# Side-chain changes in a minibinder against a Helicobacter pylori protein

The target was an NAD(P)-binding domain-containing protein from Helicobacter pylori.

Target sequence: MEILQFIGYGNMAQAILEGAHEILSKRFILEVTGRNPEKIAPFLQEKNIQAQIVPYKDAIDIHQKFVFLLFKPYNLKDFNYQGQAKSVLSALAGVGFEALSNAINSLHYLKCMPNIASKFAL

Starting binder, the first template: MYRIRFEFDEEDEDFDLEDVDITIEDEDGNVVQGALDSFSPDARPLIELGAIFQFVVKKRFGIDLDFELLPVDQ

All structures and binding outcomes here were computed, not measured.

## P45L+F53Y+P71V

In the binder's helix, P45 touched target F66, and F53 sat among target M12, I16, F68, L70, L89 and C112. Strand residue P71 had no steady partner. Predicted affinity increased, and this design became the template. L45 additionally reached target E2, R27 and F28, Y53 gained target A91 while losing M12 and L70, and V71 made only glancing contact. Leucine's longer reach and better fit to a helix may have helped.

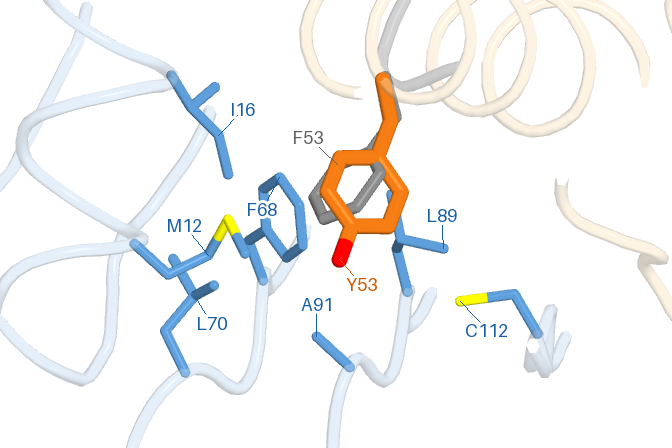
F53Y, with the old side chain gray, the new one orange, and target residues including I16, L89 and A91 blue. Only one of the repeated predictions is pictured each time, with dashes for its possible hydrogen bonds; the discussion ignores those that don't recur across predictions.

## E48I+V56I+V57A

Along the binder's helix, E48 formed a salt bridge with target R27, V56 touched target I16 and G19, and V57 met target M12. Predicted binding improved, so the changes were kept. I56 added target A15 and A20, I48 gave up the bridge, and Y53 regained target M12 as A57 left it. Isoleucine probably covered the target helix's small residues more fully.

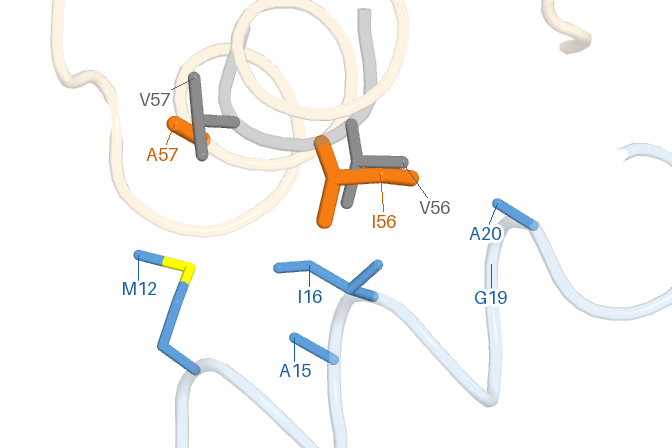
V56I+V57A beside target M12, A15, I16, G19 and A20.

## R5Y+L65Q+V71L

Binder strand residues R5 and V71 grazed target N115 and touched target H108, respectively, while loop residue L65 met target C112. Predicted affinity was higher, making this the template. Y5 had no steady partner, and Q65 and L71 kept the old ones. Nearby, D66 gained packing on target M113 and F67 on target K111, though D64 lost a backbone hydrogen bond. The strand may have settled more snugly.

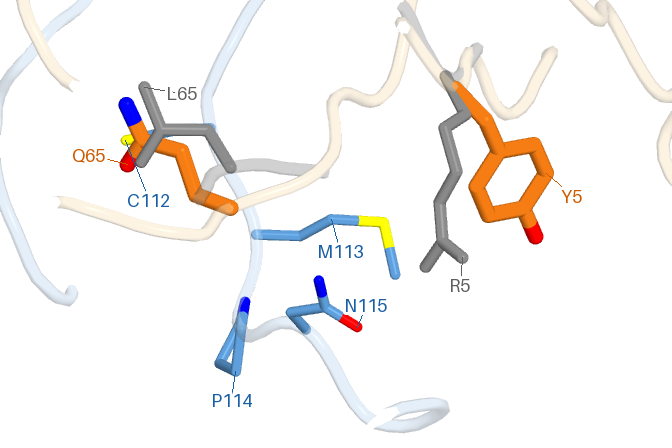
L65Q+R5Y with target C112, M113, P114 and N115.

## I56D+Q65L+L70K

Binder I56 covered target A15, I16 and G19, Q65 touched target C112, and strand residue L70 lay against target F97 and Y109. Predicted affinity decreased, and the template stayed. D56 lost target A15 and I16, and L65 left target C112. K70 kept its backbone bond to target Y109 but not the packing. Placing charges on these nonpolar patches was probably costly.

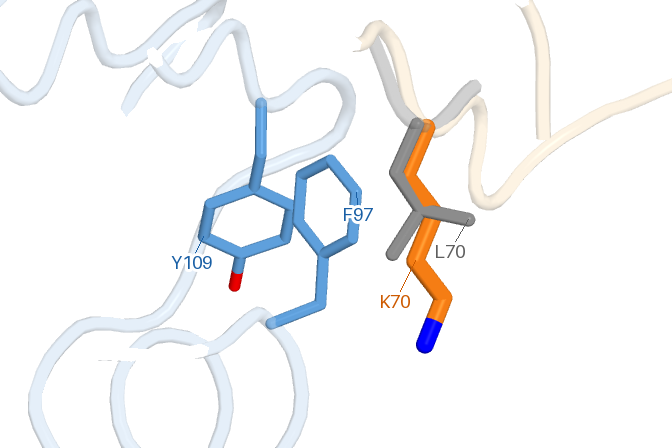
L70K beside target F97 and Y109.

## L46A+F61L+L70V

On the binder's helix, L46 nestled among target S87, L89, H108, Y109 and L110, and F61 covered target M12 and A15. L70 rested on target F97 and Y109. Predicted binding was reduced, and the changes were dropped. A46 only grazed the surface, L61 lost target A15, and V70 lost packing against target Y109. The smaller side chains likely left gaps.

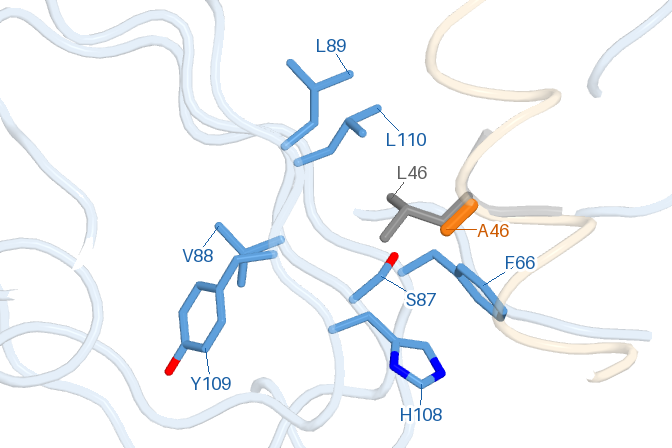
L46A among target S87, L89, H108 and L110.

## R60E+D66E+F67P

Binder helix residue R60 formed a salt bridge with target E18. In the strand, D66 shared a backbone hydrogen bond with target M113, and F67 covered target L110, K111 and C112. Predicted affinity was far lower than the template's. The bridge and backbone bond both vanished. Proline, lacking a backbone NH, probably distorted the strand, while E60 may have repelled target E18.

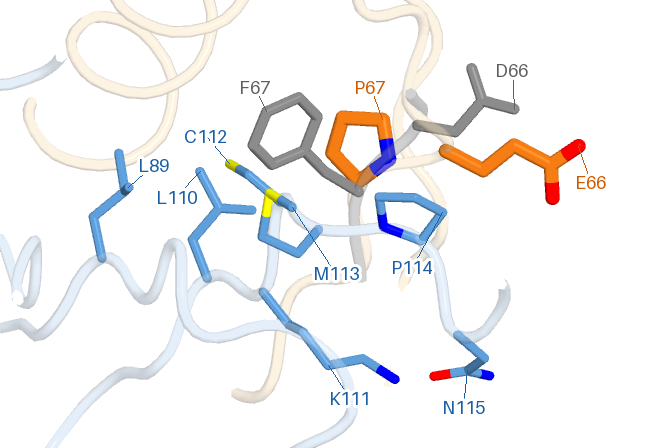
F67P+D66E along target L110 through N115.

## S40P+Y53H+F67T

Binder loop residue S40 brushed target H108, Y53 occupied the pocket of target M12, I16, F68, L89 and A91, and F67 spanned target L110 to C112. Relative to the template, predicted affinity decreased. P40 had no steady partner, H53 traded target F68 and A91 for C112, and T67 kept only target L110. Smaller, more polar residues seemed ill suited to this hydrophobic surface.

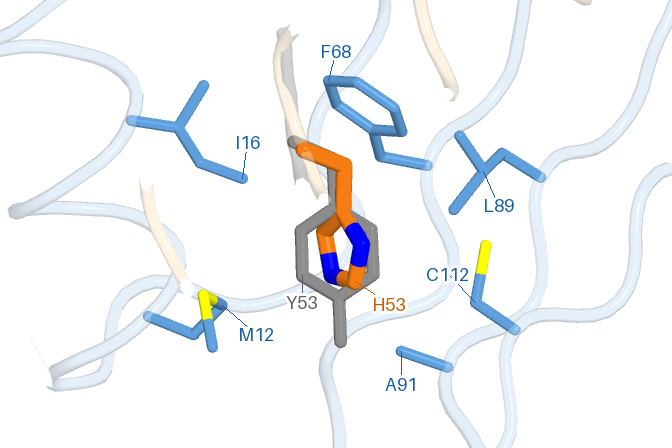
Y53H among target M12, I16, F68, L89 and A91.

## R3N+I47M+L69Y

Binder strand residue R3 grazed target M113, while target L110 met helix residue I47 lightly and strand residue L69 firmly. Predicted binding was reduced, leaving the template in place. N3 remained marginal, M47 settled against target L110, and Y69 turned to hydrogen-bond with target H108. That bond may not have repaid the loss of leucine's packing.

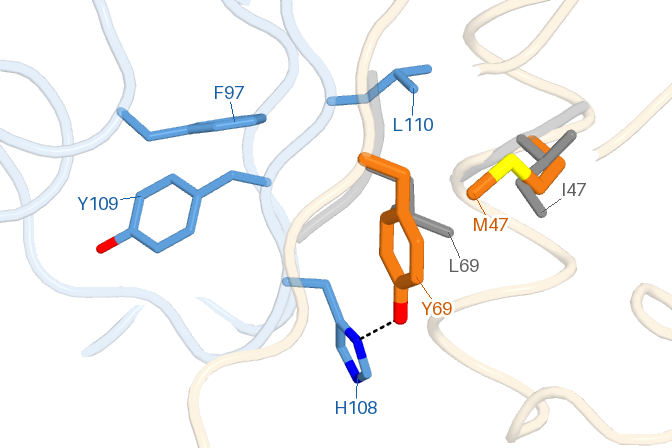
L69Y+I47M near target H108, Y109 and L110.

## L49W+I63L+F67L

Binder helix residue L49 touched target L4 and L89, loop residue I63 skimmed target M12, and F67 covered target L110 to C112. Predicted affinity decreased sharply, so the template stood. W49 added target I16, L24, F28 and F68, L63 stayed peripheral, and L67 lost target K111. Binder L46 and Y53 also lost contacts, suggesting that tryptophan crowded its neighbors.

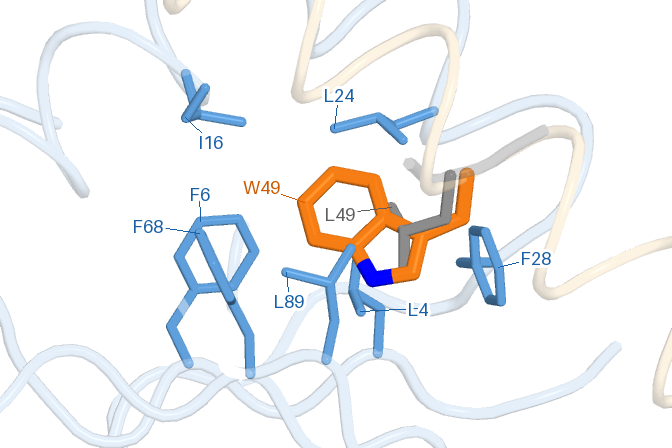
L49W among target L4, I16, L24, F28, F68 and L89.

## T23I+L46I+V72P

Binder strand residue T23 had no steady partner, L46 filled the site around target L89 and H108, and loop residue V72 touched target L107 and Y109, with a backbone bond to the former. Predicted affinity was lower, and nothing was kept. I23 stayed off the interface, I46 retained only target S87 and L110, and P72 lost the bond. Isoleucine's branching and proline's missing NH were plausible causes.

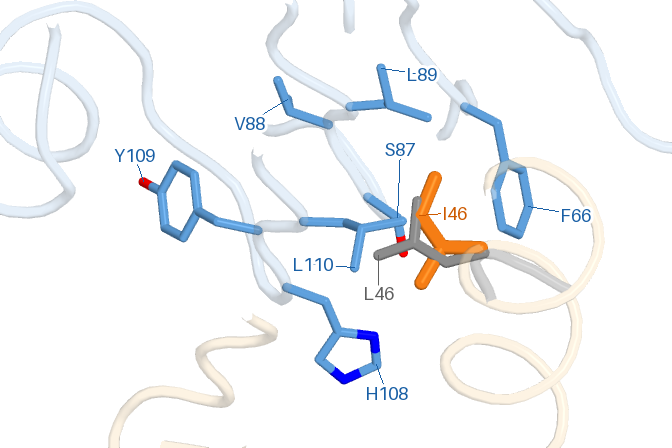
L46I among target S87, L89, H108 and L110.

## I4Y+Y53W+D64E

Binder strand residue I4 brushed target L110, loop residue D64 brushed target N115, and Y53 sat between target M12 and A91. Predicted binding was greatly reduced from the template's. Y4 and E64 made firmer contact, and W53 gained target S90, L110 and C112 while losing M12. Tryptophan may have overfilled the pocket, although the contacts alone did not explain the drop.

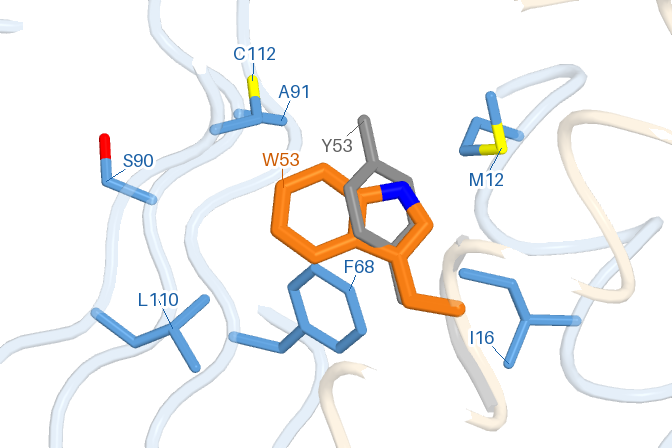
Y53W among target M12, S90, A91, L110 and C112.

## D64H+F67R+V72K

Binder D64 grazed target N115, F67 lay across target L110 to C112, and V72 touched target L107 and Y109. The design had much lower predicted affinity and was discarded. K72 added a hydrogen bond to target N105, but H64 lost contact and R67 merely skimmed target K111. Replacing an aromatic ring with a charge probably loosened the strand.

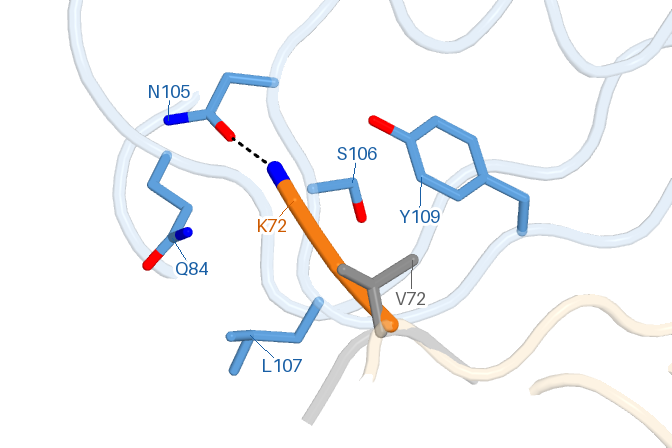
V72K beside target N105, L107 and Y109.

## Y53F+Q65L+L71P

These changes restored starting residues. Binder Y53 had occupied the pocket around target I16 and L89, Q65 had touched target C112, and L71 target H108. Predicted affinity decreased steeply, and the template was retained. F53 and L65 preserved the old contacts, whereas P71 only brushed target L107 and H108. Proline may have strained the strand, but the contacts hardly accounted for so large a loss.

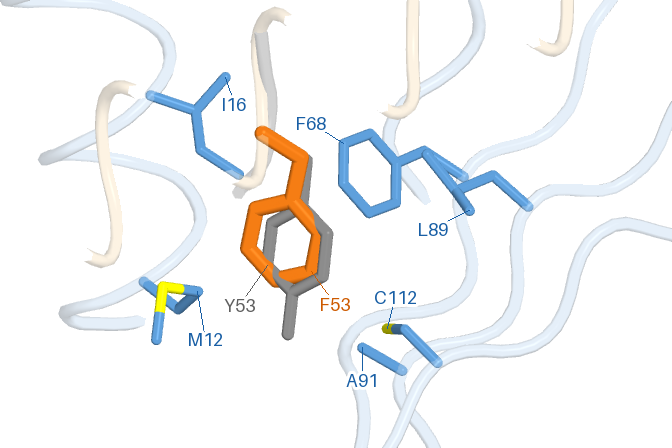
Y53F among target M12, I16, F68, L89 and A91.

## I52W+R60T+E68Q

Binder helix residue I52 touched target L24, while R60 and strand residue E68 formed salt bridges with target E18 and K111, respectively. Predicted binding was reduced, so the template stayed. W52 shifted to target A20 and I23, T60 only grazed target A15, and Q68 hydrogen-bonded to target K111. Losing both charge pairs likely contributed.

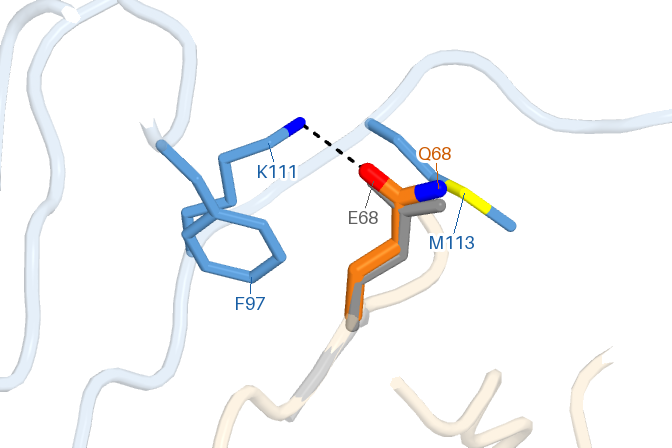
E68Q beside target F97, K111 and M113.

## A43E+F61S+L69Y

Near opposite ends of the binder's helix, A43 skimmed target H108 and F61 covered target M12 and A15. L69 touched target L110. Predicted affinity was lower than the template's. E43 leaned on target H108 and Y69 on target L110 and C112, but S61 scarcely reached its partners. Uncovering that nonpolar patch may have outweighed the gains.

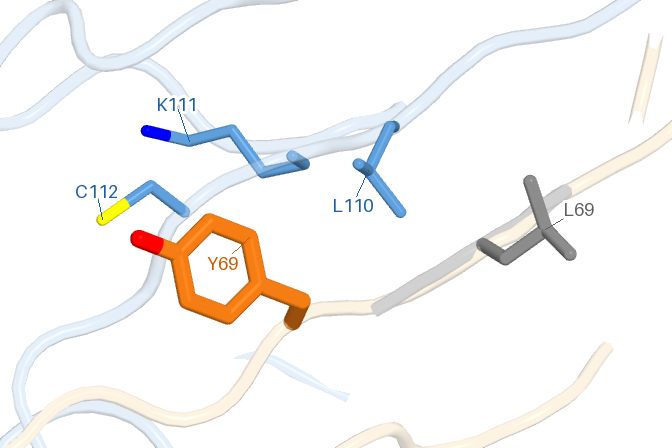
L69Y near target L110, K111 and C112, with the old binder laid onto the new pose.

## I56V+F67V+D73N

Binder I56 touched target A15, I16 and G19, F67 spanned target L110 to C112, and tail residue D73 had no steady partner. A large decrease in predicted affinity left the template standing. V56 lost target G19, V67 lost target K111, and N73 stayed free. Valine was perhaps too short at one or both interface sites.

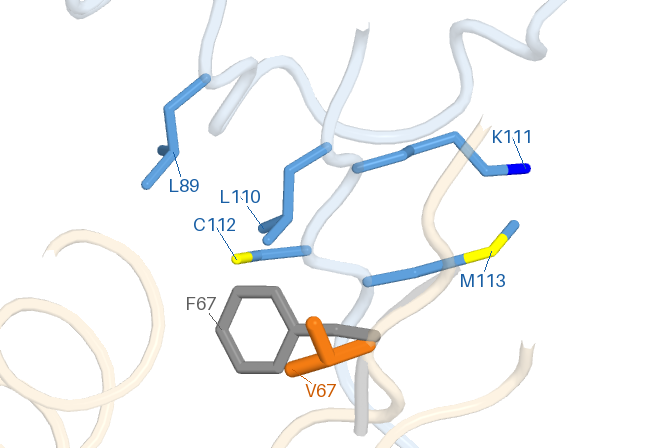
F67V beside target L110, K111 and C112.

## R60I+E68P+V72A

Binder R60 paired with target E18, E68 held target K111 through both charge and backbone, and V72 bonded to the backbone of target L107. Predicted binding was strongly reduced, and the changes were dropped. I60 touched target A15 instead, P68 lost all steady contact, and the backbone bond of A72 moved to target Y109. Proline probably disrupted strand pairing, compounding the loss of both salt bridges.

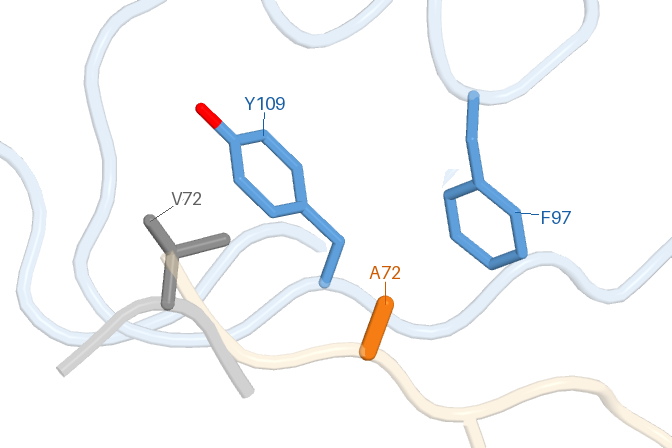
V72A near target F97 and Y109, with the old binder laid onto the new pose.

## The final design and what the predictions favored

The third design was best overall, with far higher predicted affinity than the start and a confidently modelled interface. It carried R5Y+P45L+E48I+F53Y+V56I+V57A+L65Q+P71L.

Final sequence: MYRIYFEFDEEDEDFDLEDVDITIEDEDGNVVQGALDSFSPDARLLIILGAIYQFIAKKRFGIDQDFELLLVDQ

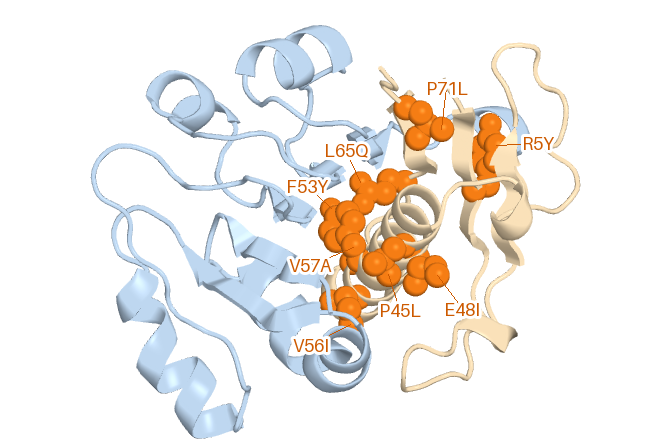
The final complex, with the target pale blue, the binder pale orange, and side chains that differ from the start as orange spheres.

Because changes came in groups, preferences at single positions remained inferences. On the binder's helix, the predictions favored closely fitted hydrophobic side chains: leucine at 45, 46 and 49, tyrosine at 53, isoleucine at 52 and 56, and phenylalanine at 61, with a positive charge at 60 facing target E18.

Along binder positions 66 to 72, they favored intact backbone pairing with the target, phenylalanine at 67, a negative charge at 68 facing target K111, and leucines at 69 to 71. They disfavored proline in this stretch, smaller residues at 46, 61 or 67, charges at 56, 67 or 70, and tryptophan at 49, 52 or 53, even when it touched more of the target.